Mutations in a minibinder against a Mucorales BTB domain protein

The target is a potassium channel tetramerisation-type BTB domain-containing protein from Mucorales.

Target sequence: MFETSQSTLGRDTNSLLATMFSGRHPISAESDGSYFIDRDPSHFRLVLNYLRDLRIPPTVLQDVKIRQELLQEAKYYRIDGLINILQ

Starting binder sequence: NSSNTARATMELVREDGRLYYELRGEHRGETVTVKTRAKRRPDMSEEEREEDREDARFLLRNIGYAIIAEKLGAADVPIVDNMEASERALLQ

Here is the predicted structure of the unmutated complex.
């Protein structure tokens, strides 16, 4: 259930995602023309929450393993603000 | 422009013996498909399977949608969610 803050930061989720992927899409097509997202989606909720709130909970920042894993996802999706926070 | 709306379906599919969640968009005779792996172990509970479906829904409704809209040049991509029904058909 995601009642995103459309009235605040998430006014246009598609616009936010488009900015994230503006011309530097990290996912290449397979040989059959399909696109394959070869990432564990379990951290993607943290990524999207960051894009909505522009912050990461202190419990995530304090957990070295989760922080390092989330950093890899932030690099994959090329989200500079999140990379800066996590590194 | 009402003619700039694609159509997409989200399903569990089997390909080469592996299970994938698939978002398949169609617009103006062109098709774009986005896939991610489905976790299915014999010992998974229904709760664990539902969590896996929800994670994939979240990913596909955000990243998959963005890819399909961009590649098909569509202003909107309504999604029909057939994930549970397609899973029942594949795993019975």
């Amino acid at each position: 259930m995601f009642e995103t803050s459309q009235s605040t930061l998430g006014r246009d989720t598609n616009s936010l995602l488009a900015t994230m992927f503006s011309g530097r899409h990290p996912i290449s097509a397979e040989s059959d023309g399909s696109y394959f997202i070869d990432r564990d989606p379990s951290h993607f909720r943290l990524v999207l929450n960051y894009l909505r709130d522009l912050r990461i909970p202190p419990t995530v920042l304090q957990d070295v393993k989760i922080r390092q894993e989330l950093l890899q996802e932030a690099k994959y999706y090329r989200i500079d603000g999140l990379i800066n926070i996590l590194q | 422009n009402s003619s700039n709306t694609a159509r997409a379906t989200m399903e569990l599919v089997r390909e080469d013996g592996r299970l994938y969640y698939e978002l398949r968009g169609e617009h103006r005779g062109e098709t774009v498909t986005v896939k991610t792996r489905a976790k299915r172990r014999p010992d998974m509970s229904e709760e664990e399977r539902e969590e896996d479906r929800e994670d994939a829904r979240f990913l596909l409704r955000n990243i998959g949608y963005a890819i399909i809209a961009e590649k098909l040049g569509a202003a909107d991509v309504p999604i029909v969610d057939n994930m549970e029904a397609s899973e029942r058909a594949l795993l019975q």

Every structure and outcome here is a model prediction, not an experimental result.

The first design changes the binder's threonine 36 to leucine and glutamate 70 to glutamine. Following these mutations, the binder is predicted to bind far more tightly than the starting sequence. Thr36, on the third strand, hydrogen bonds to the backbone of target Ile37, whereas Leu36 packs against that residue. Gln70 makes no steady contact here, so hydrophobic burial at 36 is a plausible explanation, though neither mutation is tested alone. This design becomes the parent sequence, on which further mutations are made.

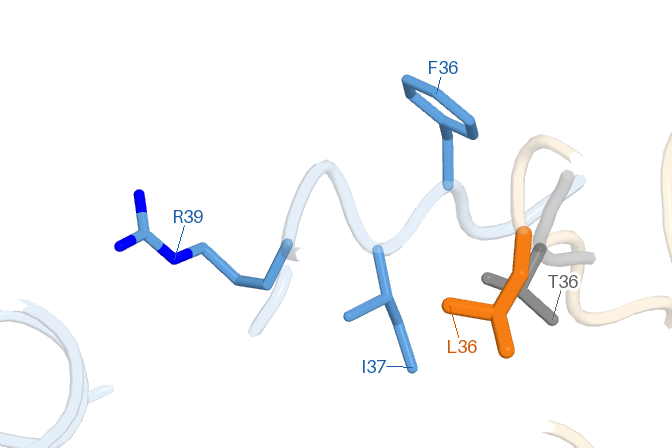
Threonine 36 to leucine, with the old side chain gray, the new one orange, and target Phe36, Ile37 and Arg39 blue. Here and below, any dashes link polar atoms that lie close in one sampled model; only those that persist from model to model count as bonds in the text.

The next design changes isoleucine 63 to threonine and lysine 71 to leucine, both on the binder's first helix. The predicted result is much poorer binding. Ile63 sits against target Ile37, Phe44 and Tyr77. In a shifted pose, Thr63 keeps only Phe44 of these and adds target Met20, while Leu71 touches target Phe21 and Tyr35. A hydroxyl at 63 probably suits the hydrophobic patch badly. Neither mutation is kept.

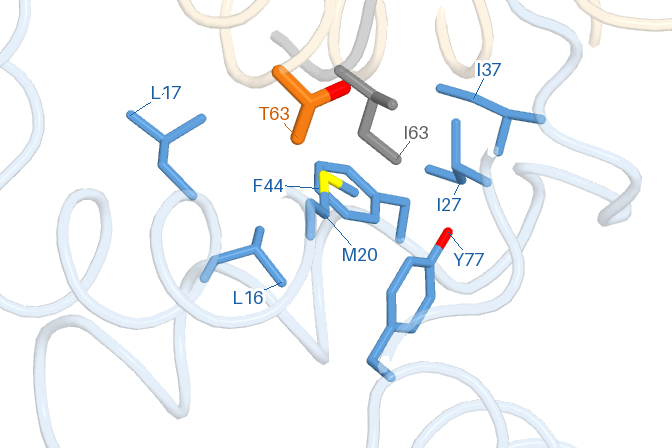
Isoleucine 63 to threonine near target Met20, Ile37, Phe44 and Tyr77.

With lysine 39 to histidine and alanine 56 to glutamate, the modelled binder engages the target about as strongly as the parent sequence. The pose moves, and the salt bridge from Lys39 to target Asp40 gives way to hydrogen bonds from His39 to target Asp38 and the Ile37 backbone, possibly an even trade. Residue 56 still only grazes target Pro41. The parent sequence stays.

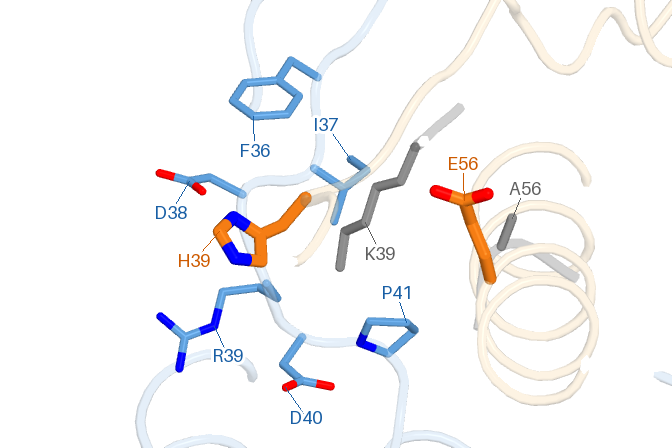
Lysine 39 to histidine and alanine 56 to glutamate beside target Phe36 through Pro41, with the old binder laid onto the new pose.

Another design combines threonine 33 to glutamine with alanine 56 to tryptophan. According to the prediction, it binds far worse than the parent sequence. Gln33 keeps the backbone hydrogen bond to target Tyr35 but leaves target Ser34. Trp56 rests on target Pro41, while binder Leu59 loses target Ile37, suggesting that the bulky ring disturbs the seating of the helix. Both mutations are dropped.

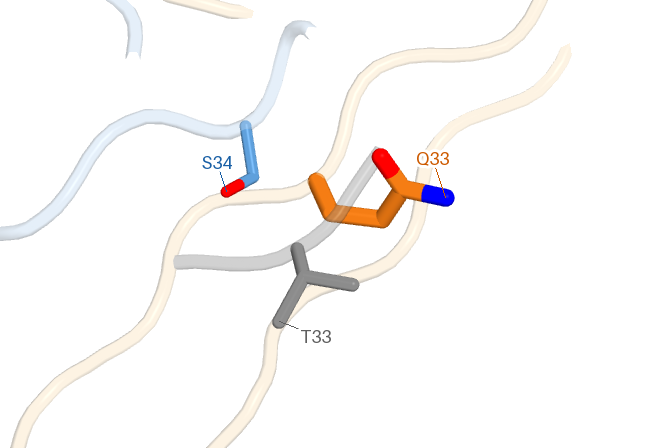
Threonine 33 to glutamine beside target Ser34.

Under phenylalanine 58 to leucine and lysine 71 to glutamate, predicted binding is improved. Leu58 reaches target Phe44, Arg45 and Leu48 just as the larger ring does. Lys71 only lies against target Tyr35, whereas Glu71 also hydrogen bonds to it and to target His25, both suitable donors for a carboxylate. Binder Asn62 additionally gains target Leu48. Either mutation may contribute, and both enter the parent sequence.

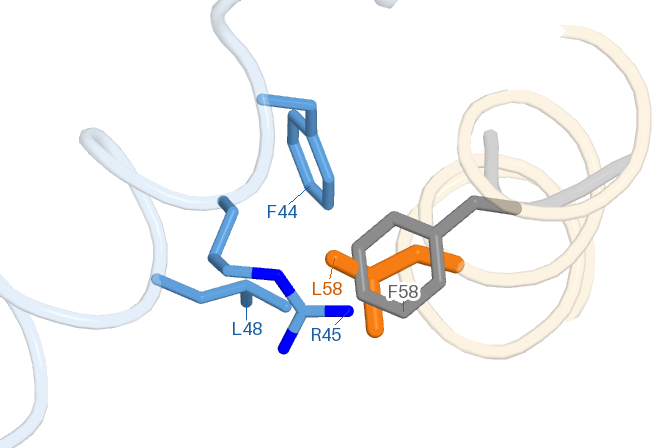
Phenylalanine 58 to leucine beside target Phe44, Arg45 and Leu48.

Introducing alanine 56 to valine and isoleucine 63 to alanine greatly decreases predicted affinity. The binder cannot be placed with confidence, so its new contacts are unknown. Alanine presumably cannot fill the space Ile63 occupies among target Phe21, Ile37, Phe44 and Tyr77, though Val56 may share the blame. The parent sequence is retained.

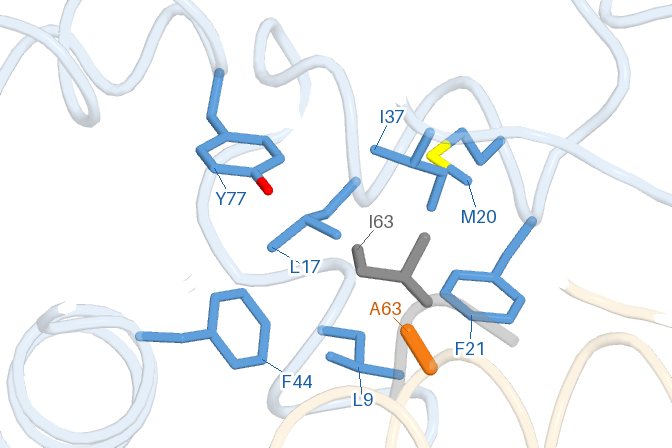
Isoleucine 63 to alanine with target Phe21, Ile37, Phe44 and Tyr77.

Following threonine 33 to valine and leucine 59 to threonine, the binder is expected to bind less tightly. Val33 preserves the backbone pairing and adds contact with target Ser34. Leu59 spans target Ile37, Pro41 and Phe44, but Thr59 reaches only Ile37, and its hydroxyl is probably a poor match for this nonpolar surface. The design is set aside.

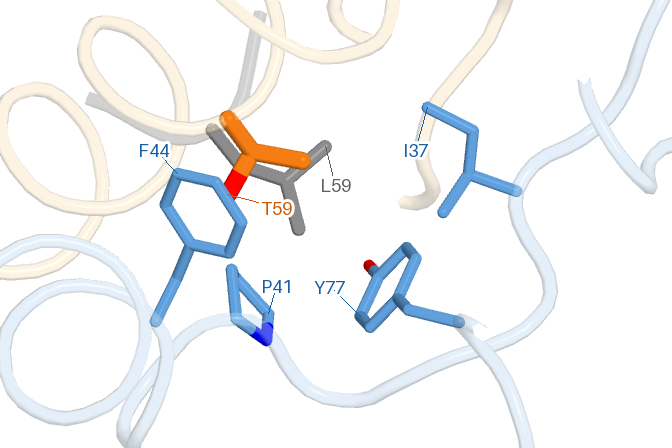
Leucine 59 to threonine near target Ile37, Pro41, Phe44 and Tyr77.

For leucine 59 to isoleucine with glutamate 71 to aspartate, the computed result is much poorer binding. Ile59 keeps leucine's partners, while the shorter Asp71 holds target Tyr35 but loses the hydrogen bond to target His25. Binder Gln70 also loses the hydrogen bond to the His25 backbone that it makes in the current parent sequence, and binder Leu36 leaves target Pro41. A looser hold around His25 may be part of the cost. Neither mutation carries forward.

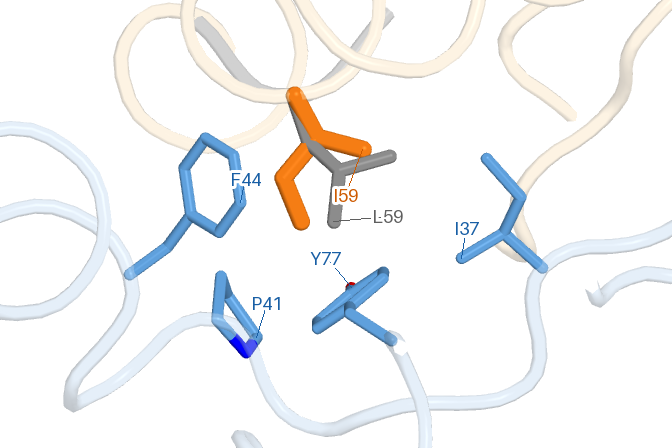
Leucine 59 to isoleucine near target Ile37, Pro41, Phe44 and Tyr77.

The design with arginine 37 to isoleucine and aspartate 55 to tyrosine is predicted to engage the target far less strongly than the parent sequence. Arg37 lies on target Phe36 and forms a salt bridge with target Asp38, and its replacement does neither. Tyr55 keeps target Pro41 but loses Ser42, and the pose shifts. The missing charge pair is a likely contributor. The parent sequence stands.

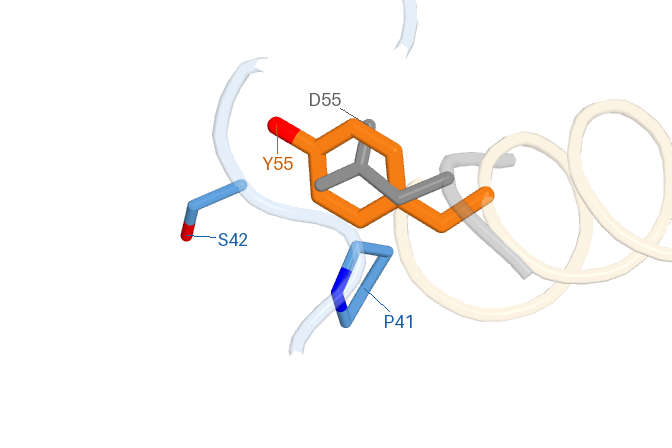
Aspartate 55 to tyrosine beside target Pro41 and Ser42.

Arginine 37 to isoleucine is next paired with leucine 59 to isoleucine. According to the prediction, this design binds far worse than the parent sequence. Binder Ile37 does touch target Phe36 here, but the salt bridge is again absent. Ile59 keeps its partners, yet binder Leu36 once more loses target Pro41, hinting that isoleucine's shape disturbs nearby packing. The two effects cannot be separated, and both mutations are discarded.

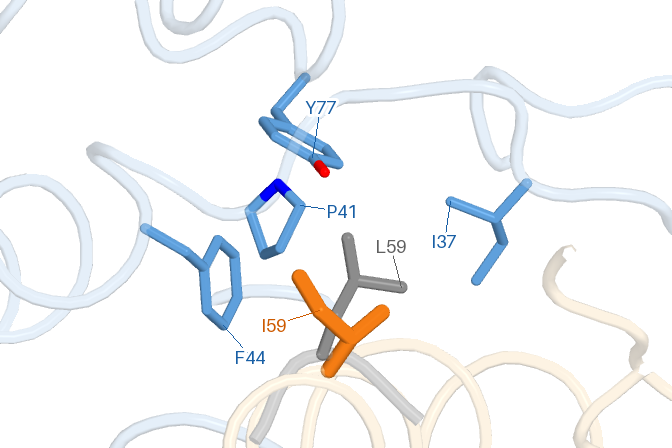
Leucine 59 to isoleucine with target Ile37, Pro41, Phe44 and Tyr77.

Under leucine 59 to valine and isoleucine 63 to valine, modelled binding is improved. Val59 still covers target Ile37, Pro41 and Phe44. Val63 keeps target Ile37, Phe44 and Tyr77 and exchanges Phe21 for Leu16. Such similar contacts do not explain the gain, although two compact, fully nonpolar side chains may let the helix settle more comfortably. Both valines join the parent sequence.

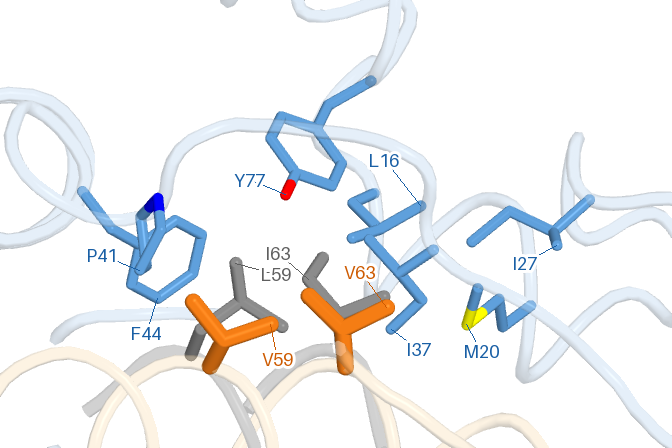
Leucine 59 to valine and isoleucine 63 to valine near target Leu16, Ile37, Pro41, Phe44 and Tyr77.

Introducing tyrosine 20 to phenylalanine and aspartate 76 to asparagine leaves predicted affinity about unchanged. Either ring at binder position 20 rests on target Phe36, so the hydroxyl seems dispensable. Loop residue 76 has no lasting contact with the target in either form. The parent sequence is kept.

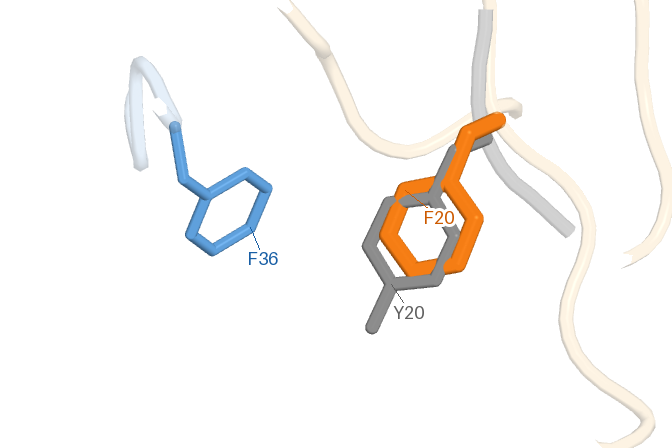
Tyrosine 20 to phenylalanine beside target Phe36.

Following threonine 33 to leucine and valine 80 to threonine, the binder is expected to bind about as tightly as the parent sequence. Residue 33 holds target Tyr35 through its backbone, which leucine can do equally well, and residue 80 makes no consistent contact before or after. These mutations are not adopted.

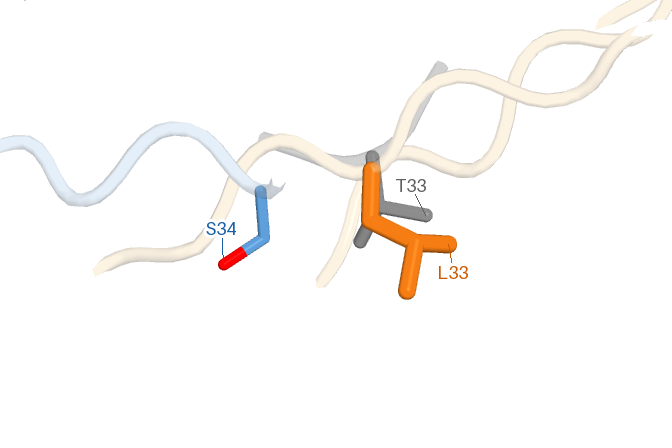
Threonine 33 to leucine beside target Ser34.

For glutamate 54 to lysine with leucine 58 to phenylalanine, the prediction is much poorer binding. Glu54 has no steady partner, but Lys54 puts a positive charge near target Arg45. Phe58 keeps target Phe44 and Arg45, while both it and binder Asn62 lose target Leu48. Repulsion and poorer packing may together outweigh a new salt bridge from binder Asp55 to Arg45. The parent sequence remains.

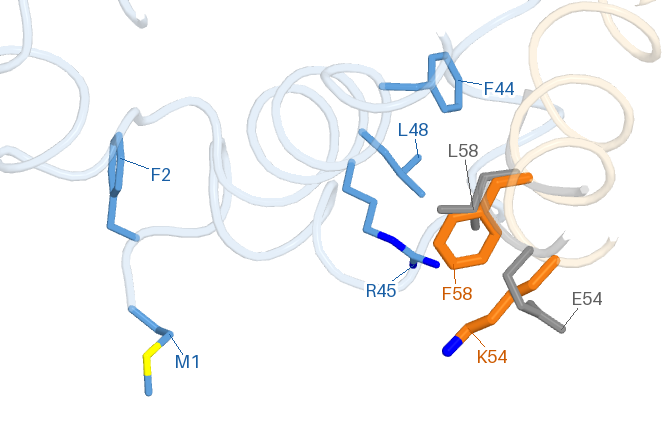
Glutamate 54 to lysine and leucine 58 to phenylalanine near target Phe44, Arg45 and Leu48.

With valine 32 to phenylalanine and isoleucine 67 to leucine, the modelled binder engages the target far less strongly than the parent sequence. Phe32 extends from target Tyr35 onto Gly33 and Ser34, while Leu67 keeps Tyr35 but loses target His25 and Ile27. Binder Val34 also leaves Tyr35, and binder Glu15 approaches the like-charged target Asp32. The packing around Tyr35 appears sensitive to shape. Neither mutation is retained.

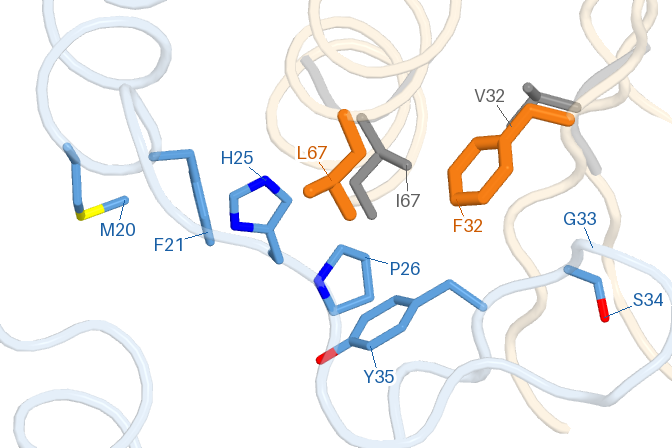
Valine 32 to phenylalanine and isoleucine 67 to leucine near target His25, Gly33, Ser34 and Tyr35.

Under threonine 33 to tryptophan and leucine 58 to tryptophan, predicted binding is severely impaired. No reliable arrangement of the complex emerges. Tryptophan may be too large for the place Leu58 takes against target Phe44, Arg45 and Leu48, but Trp33 could also upset the strand pairing. The design is dropped.

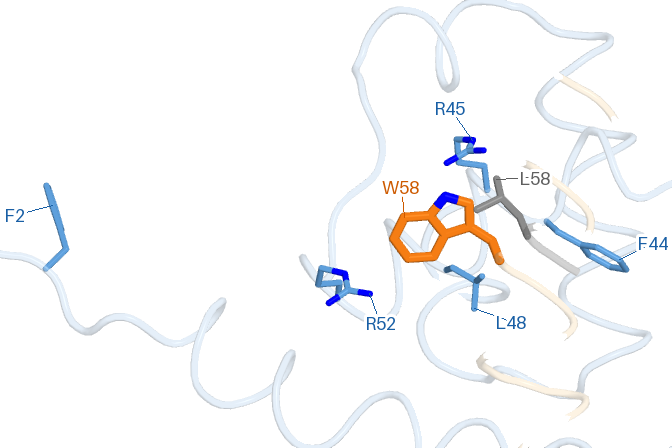
Leucine 58 to tryptophan with target Phe44, Arg45 and Leu48.

Introducing asparagine 62 to alanine and valine 63 to isoleucine decreases computed affinity. Ala62 keeps target Phe44 but falls short of Leu48. Ile63 trades target Leu16 for Met20, and binder Leu58 loses Phe44. Shrinking one residue and enlarging its neighbor may seat the helix less evenly. The parent sequence is unchanged.

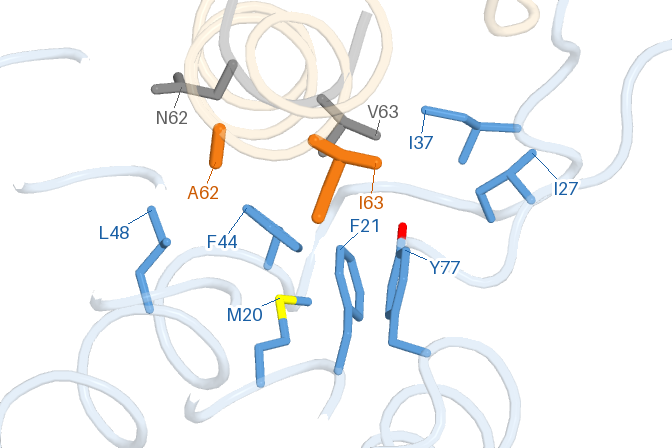
Asparagine 62 to alanine and valine 63 to isoleucine near target Met20, Ile37, Phe44, Leu48 and Tyr77.

The best design overall carries Leu36, Leu58, Val59, Val63, Gln70 and Glu71. It has a confidently modelled interface and is predicted to bind far better than the start.

Final binder sequence: NSSNTARATMELVREDGRLYYELRGEHRGETVTVKLRAKRRPDMSEEEREEDREDARLVLRNVGYAIIAQELGAADVPIVDNMEASERALLQ

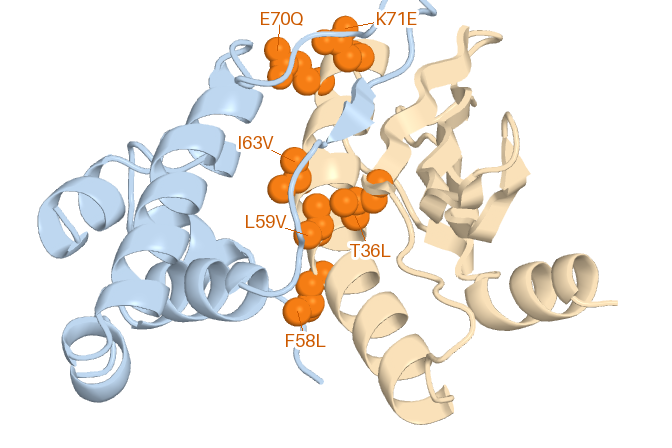
The final complex, with the target pale blue, the binder pale orange and side chains that differ from the start as orange spheres.

Against this target, the predictions favor a binder strand whose backbone at 33 and 35 pairs with target Tyr35 and Ile37, followed by leucine at 36 and an arginine at 37 that reaches target Asp38. On the helix, they favor modest aliphatic side chains over the hydrophobic patch around target Ile37 and Phe44: leucine at 58 and valines at 59 and 63, with Asn62 extending to target Leu48. Near target His25 and Tyr35, they favor isoleucine at 67 for packing, and glutamine at 70 and glutamate at 71 for hydrogen bonds. Binder positions 20, 39, 76 and 80 tolerate the substitutions tried, and 33 accepts leucine.

Because the mutations come in pairs, individual effects remain inferences. With that caution, the predictions disfavor threonine at 59 or 63, isoleucine at 59, alanine at 62 or 63, leucine at 67, aspartate at 71, aromatic bulk at 32, 55, 56 or 58, loss of binder Arg37, and a positive charge next to target Arg45.